# Fitting a minibinder to a DUF559 domain-containing protein

How does a small helical protein grip a surface where arginines and lysines lie among aromatic rings and leucines? It has to cover nonpolar atoms while compensating any charges it takes out of water. That is the problem facing this 78-residue minibinder, whose target is a DUF559 domain-containing protein from the Parcubacteria group.

Target sequence: MDSKFLYNHKSLRDRRRDLRNNQTSAEKLLWKYISHDKILGLRFLRQYSVGPYVLDFYCSKIRLGIEVDGEIHNKEERKVYDQDRDKYLRNLDVDTIRFWNDDVLNDIKSVLDKLQNKIKSLNEK

Starting binder: GLEEIRAEIYSIKADMVDPSVHLIRKGARTVEQAVQLFMDAADDYIEEKTGALVNDEEDKIVEEVAKKFEEEVKKELQ

Modelled complex:
Amino acid sequence: MDSKFLYNHKSLRDRRRDLRNNQTSAEKLLWKYISHDKILGLRFLRQYSVGPYVLDFYCSKIRLGIEVDGEIHNKEERKVYDQDRDKYLRNLDVDTIRFWNDDVLNDIKSVLDKLQNKIKSLNEK
Amino acid sequence: GLEEIRAEIYSIKADMVDPSVHLIRKGARTVEQAVQLFMDAADDYIEEKTGALVNDEEDKIVEEVAKKFEEEVKKELQ
């Protein structure tokens, strides 16, 4: 075992795998439609870390994160958390789009249309 | 097959080098963290494709390409 690859230790990879596979029902449904390059030929990654934040999905080619948000109990903490995250990501040239769980579960066609429109706006160079 | 997996992992590497260098330059991650995220992406692809955990042969491919990924990232940072 090479000690210089401690971040590659099998037990750490197994734990990261467990976290990656513990998605909500809404996240799983959206993944079904965007995985394997299904949306405009883009590769999305799951559970992508950017600094202290983890994006539910991320496409590196266009620097677009997708977040699927559930209901929260403390709206003020949510506002502060979202503001800090948005500022951090903007400073890194990472754009995000957010959907509610209920929108994904109950209106996936509208979610996909909005996602496609967002992607197209980022490709307007 | 195993060669299809290797080809896709190299494609993942090609997609991730420049974005990783960008974030490292901005102070948002280290080279070690970038390699970790690459290996996670490769593992995710393999497990989705096969329906099973990464086996020893597949793991060797991921490690092989992860070393190349690390080398390319370090070279671009110079």

All structures, and the effect of every substitution, are inferred from computation rather than measured. Residues belong to the binder unless marked as the target's.

## Round 1: E8Q + Q36Y

Q: Will the target be bound less tightly after E8Q + Q36Y?

A: No, about as tightly, by prediction. In helix 1, Gln8 gives up the glutamate's salt bridge to target Arg43. In helix 2, Tyr36 rests against target Arg16, as glutamine does. The starting design remains the running best.

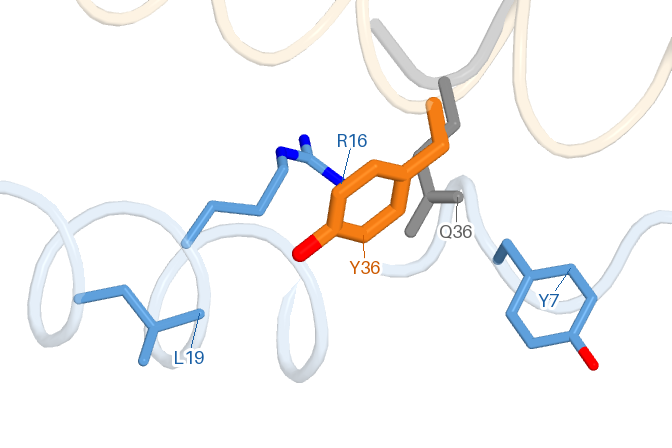
Q36Y, with the old side chain gray, the new one orange, and target Tyr7, Arg16 and Leu19 blue. Only one of the repeated predictions is pictured each time, with dashes for its possible hydrogen bonds; the text counts only contacts that most of the models share.

## Round 2: Q36F + E70M

Q: Is binding lost with Q36F + E70M?

A: No, predicted binding improves. Phe36 keeps the contact with target Arg16 and adds target His9 and Leu12. In helix 3, Glu70 only grazes target Tyr7, whereas Met70 lies against target Met1 and Phe5. Extra nonpolar burial is a plausible cause, though neither substitution can be credited alone. Both are carried forward.

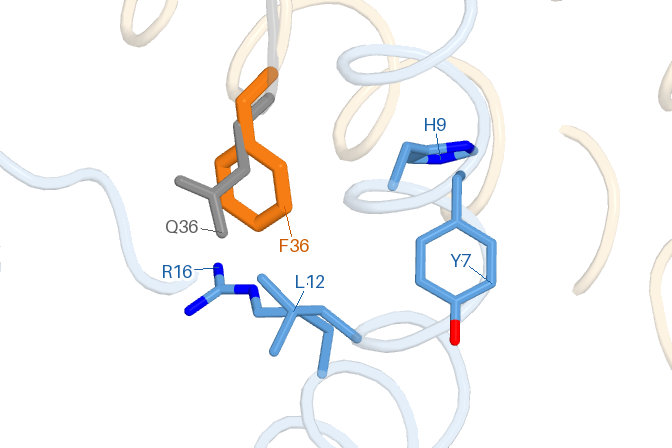
Q36F beside target Tyr7, His9, Leu12 and Arg16.

## Round 3: K26F

Q: Claim: the K26F variant binds better than the running best. Agree or disagree?

A: Disagree; it is predicted to bind worse. Lysine and phenylalanine both touch target Leu92 from helix 1, so the ring finds no new partner. Asp15 also loses its salt bridge to target Lys61, but the cause of the decline is unclear.

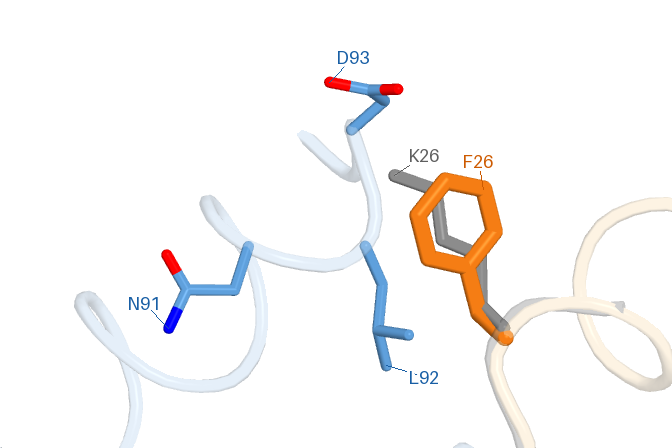
K26F beside target Asn91, Leu92 and Asp93.

## Round 4: D40N + V54T

Q: How does D40N + V54T look for binding?

A: Poor; modelled binding deteriorates. Asp40 in helix 2 forms salt bridges with target Arg16 and Arg20, while neutral Asn40 only touches the first and hydrogen-bonds to the second. Loop position 54 trades packing against target Arg13 for a hydrogen bond to target Arg17. The missing charge is a likely contributor.

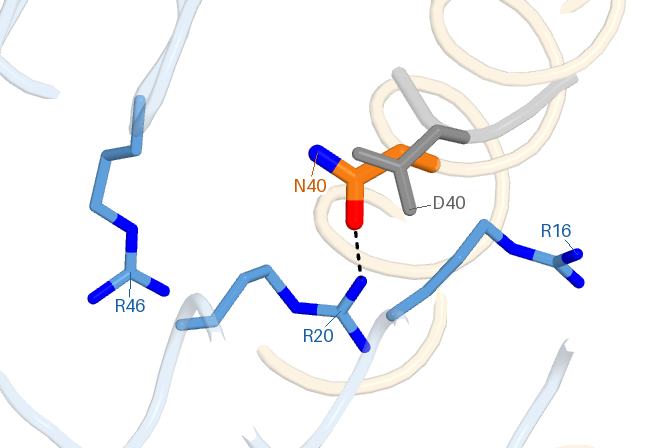
D40N beside target Arg16, Arg20 and Arg46.

## Round 5: S11D + F36E

Q: What would you expect from S11D + F36E?

A: Expect weaker binding. In helix 1, Asp11 loses serine's hydrogen bond to target Arg43. Glu36 pairs with target Arg16 and touches target Phe5, but abandons target His9 and Leu12. The new salt bridge may not repay the loss of the ring.

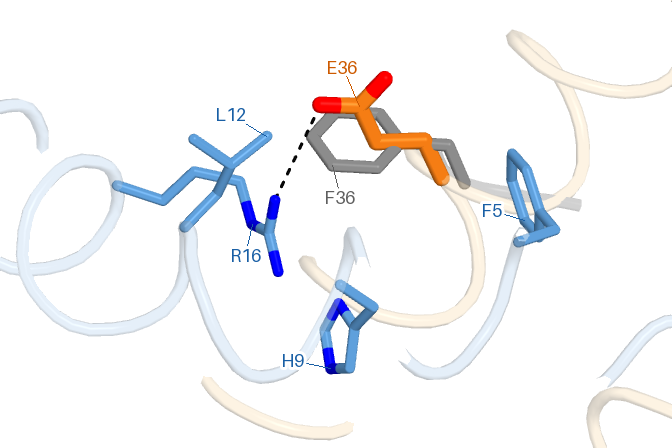
F36E beside target Phe5, His9, Leu12 and Arg16.

## Round 6: K60A + E63V

Q: Does K60A + E63V leave affinity intact?

A: No, computed affinity drops. In helix 3, Glu63 leans on target Leu6 and pairs with target Lys10, while Val63 merely brushes the leucine. Position 60 has no stable target contact before or after, though an indirect effect is possible.

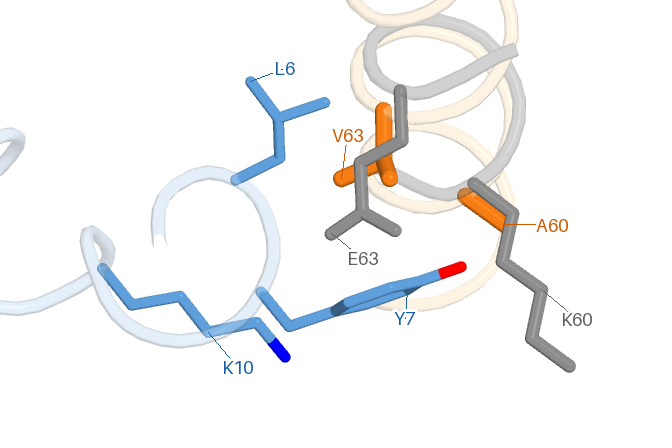
E63V and K60A with target Leu6, Tyr7 and Lys10.

## Round 7: L37H + D44E

Q: Will the target be held less tightly after L37H + D44E?

A: Yes, far less tightly, by prediction. In helix 2, His37 keeps leucine's contact with target Tyr48 and adds a hydrogen bond to target Ser49. Glu44 reaches target Trp31 and retains aspartate's salt bridge to target Arg46, but loses the one to target Arg20. The longer acid may fit poorly between these arginines.

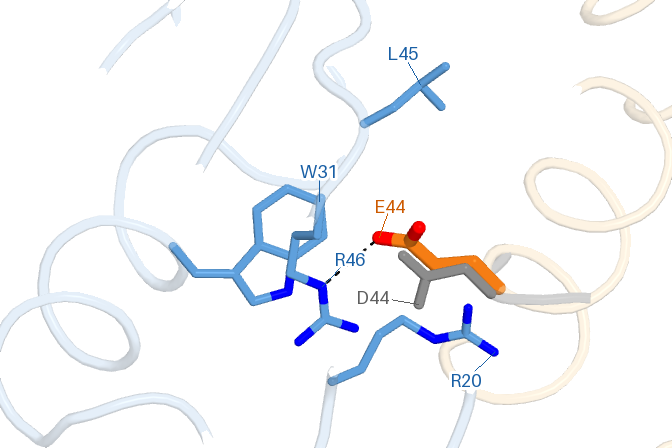
D44E beside target Arg20, Trp31, Leu45 and Arg46.

## Round 8: R29Y + L37I

Q: Is binding lost with R29Y + L37I?

A: Yes, predicted binding declines. In the loop, Tyr29 keeps arginine's hydrogen bond to the backbone of target Ser49 but loses its hold on target Tyr48, which Ile37 still touches. Phe36 also parts from target Arg16, perhaps reflecting a shift in helix 2.

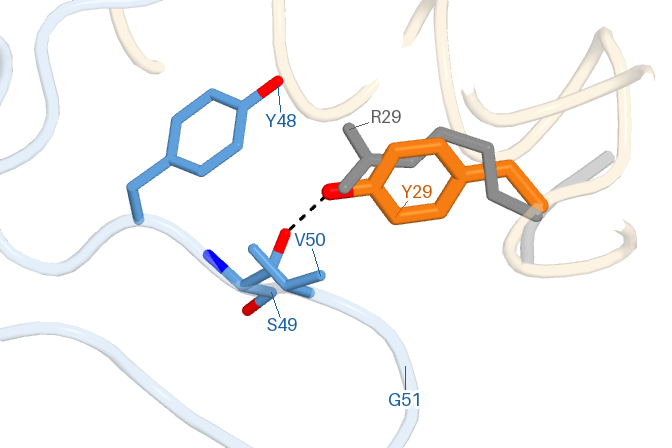
R29Y beside target Tyr48, Ser49, Val50 and Gly51.

## Round 9: D40F + E48W

Q: Claim: D40F + E48W improves on the running best. Agree or disagree?

A: Disagree; modelled binding is worse. Phe40 lies against target Arg16, Arg20, Arg46 and Gln47 but cannot form salt bridges. Further along helix 2, Trp48 still touches target His36 but loses glutamate's hydrogen bond to target Trp31 and salt bridge to target Arg46. Bulk seems a poor substitute for charge here.

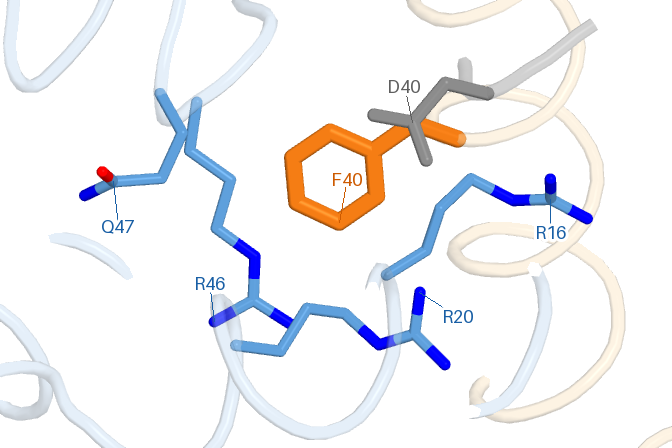
D40F beside target Arg16, Arg20, Arg46 and Gln47.

## Round 10: P19D

Q: How does P19D look for binding?

A: Promising: predicted binding improves. Pro19 in helix 1 touches only target Ser60. Asp19 keeps that contact, hydrogen-bonds to target Tyr58 and forms a salt bridge with target Arg63. These polar partners probably explain the gain, and removing proline may also steady the helix. P19D joins the running best.

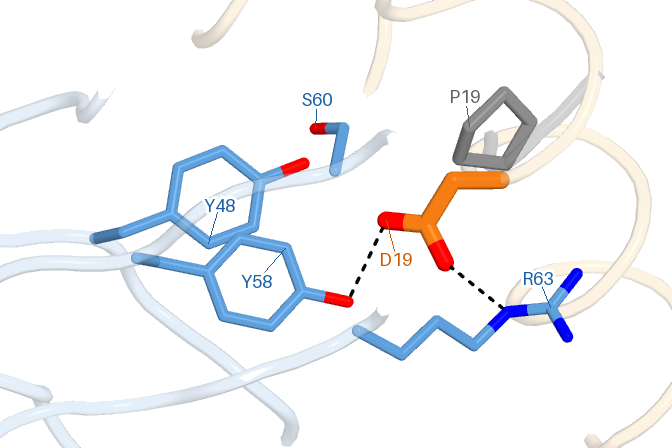
P19D beside target Tyr48, Tyr58, Ser60 and Arg63.

## Round 11: M16V

Q: What would you expect from M16V?

A: Expect roughly unchanged binding. Met16 in helix 1 rests on target Leu45, while the shorter valine meets target Ser60 instead, apparently an even trade. Methionine stays.

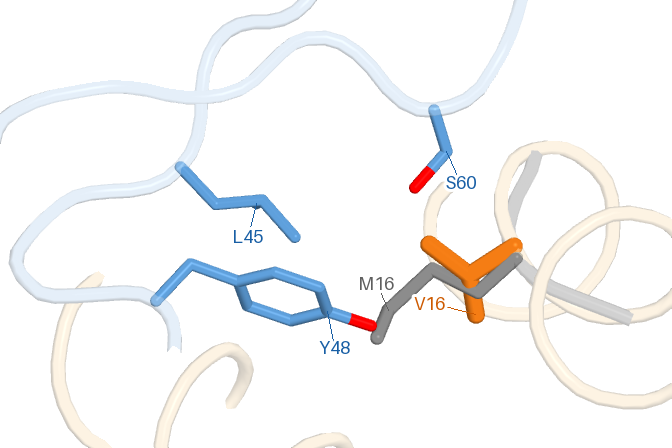
M16V beside target Leu45, Tyr48 and Ser60.

## Round 12: R29I + A66L

Q: Does R29I + A66L leave affinity intact?

A: Yes, predicted affinity holds, and neither substitution is kept. Ile29 loses arginine's hydrogen bonds to target Tyr48 and Ser49, but a new backbone hydrogen bond between Ala28 and target Gly51 may compensate. In helix 3, Ala66 skims target Met1 and Leu66 skims target Leu6. Losing Arg29 therefore seems insufficient to explain round 8.

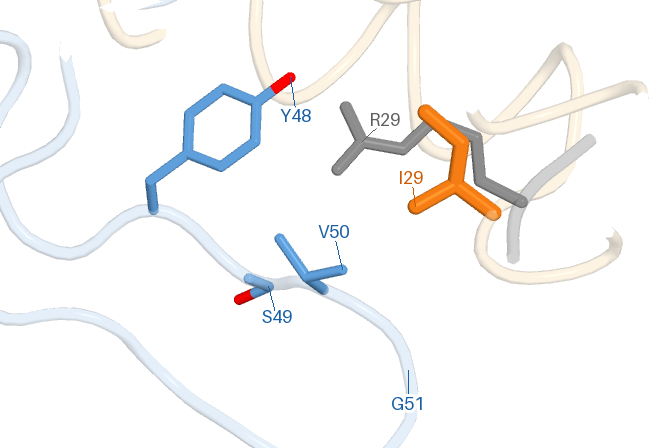
R29I beside target Tyr48, Ser49, Val50 and Gly51.

## Round 13: S11D + M70L

Q: Will the target be bound less tightly after S11D + M70L?

A: No, about equally tightly in the prediction, so the running best stands. Asp11 again loses the hydrogen bond to target Arg43. Leu70 covers target Met1, as methionine does, plus target Phe5. Unless leucine masks a cost, this points toward F36E as the liability in round 5.

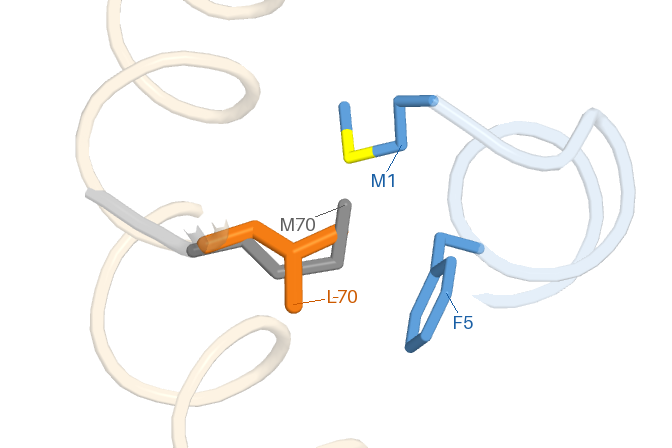
M70L beside target Met1 and Phe5.

## Round 14: E32A

Q: Is binding lost with E32A?

A: No, computed binding is preserved. Glutamate and alanine both touch target Phe5 from helix 2, suggesting that the carboxylate adds little. Glu32 stays.

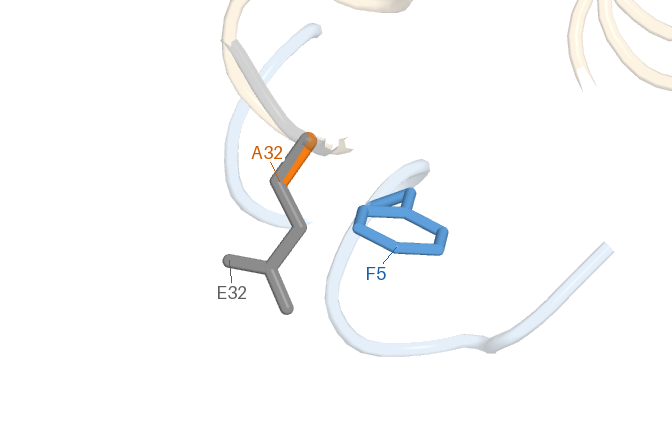
E32A beside target Phe5.

## Round 15: L37H + E63S

Q: Claim: L37H + E63S makes a better binder than the running best. Agree or disagree?

A: Disagree; it is predicted to be about equal and is not kept. His37 touches target Ser49 as well as target Tyr48. Ser63 loses the salt bridge to target Lys10 and scarcely reaches target Leu6, so those losses alone may not explain round 6. Tolerance of His37 also casts suspicion on D44E in round 7, although the background differs.

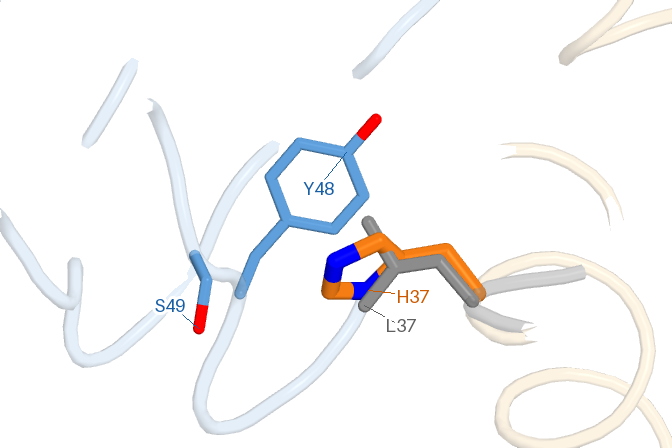
L37H beside target Tyr48 and Ser49.

## Round 16: H22E

Q: How does H22E look for binding?

A: Unremarkable, with modelled binding about the same. In helix 1, Glu22 still touches target Arg63 but loses histidine's hydrogen bonds to target Asp93 and the backbone of target Leu92, and sits near that aspartate's like charge. Lys26 takes over the backbone bond, possibly compensating. His22 stays.

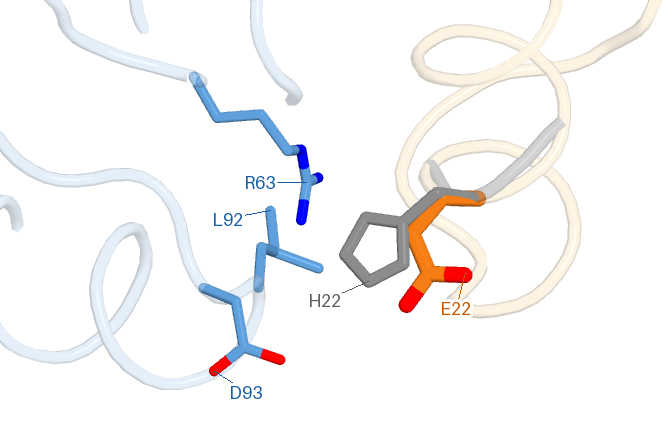
H22E beside target Arg63, Leu92 and Asp93.

## What this target wants

The overall best carries P19D + Q36F + E70M and is predicted to bind far better than the start.

Final sequence: GLEEIRAEIYSIKADMVDDSVHLIRKGARTVEQAVFLFMDAADDYIEEKTGALVNDEEDKIVEEVAKKFMEEVKKELQ

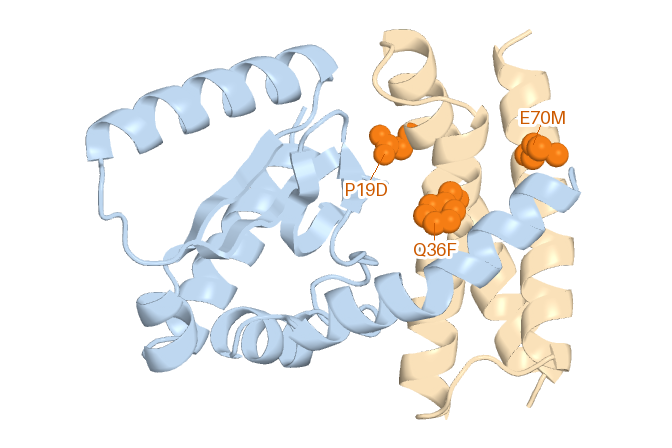
The final complex, with the target pale blue, the binder pale orange, and binder Asp19, Phe36 and Met70 as orange spheres.

The predictions favor an acidic face on helix 2, where Asp40, Asp44 and Glu48 meet target Arg16, Arg20 and Arg46. They also favor Asp19 against target Tyr58 and Arg63. Near the target's N-terminus they prefer nonpolar side chains: phenylalanine at 36, together with methionine or leucine at 70. Positions 16, 22 and 32 tolerate the replacements tried.

The same predictions argue against phenylalanine at 26. With less certainty, since these substitutions come in pairs, they discourage an acid at 36, a longer acid at 44, and removing the negative charge at 40 or 48.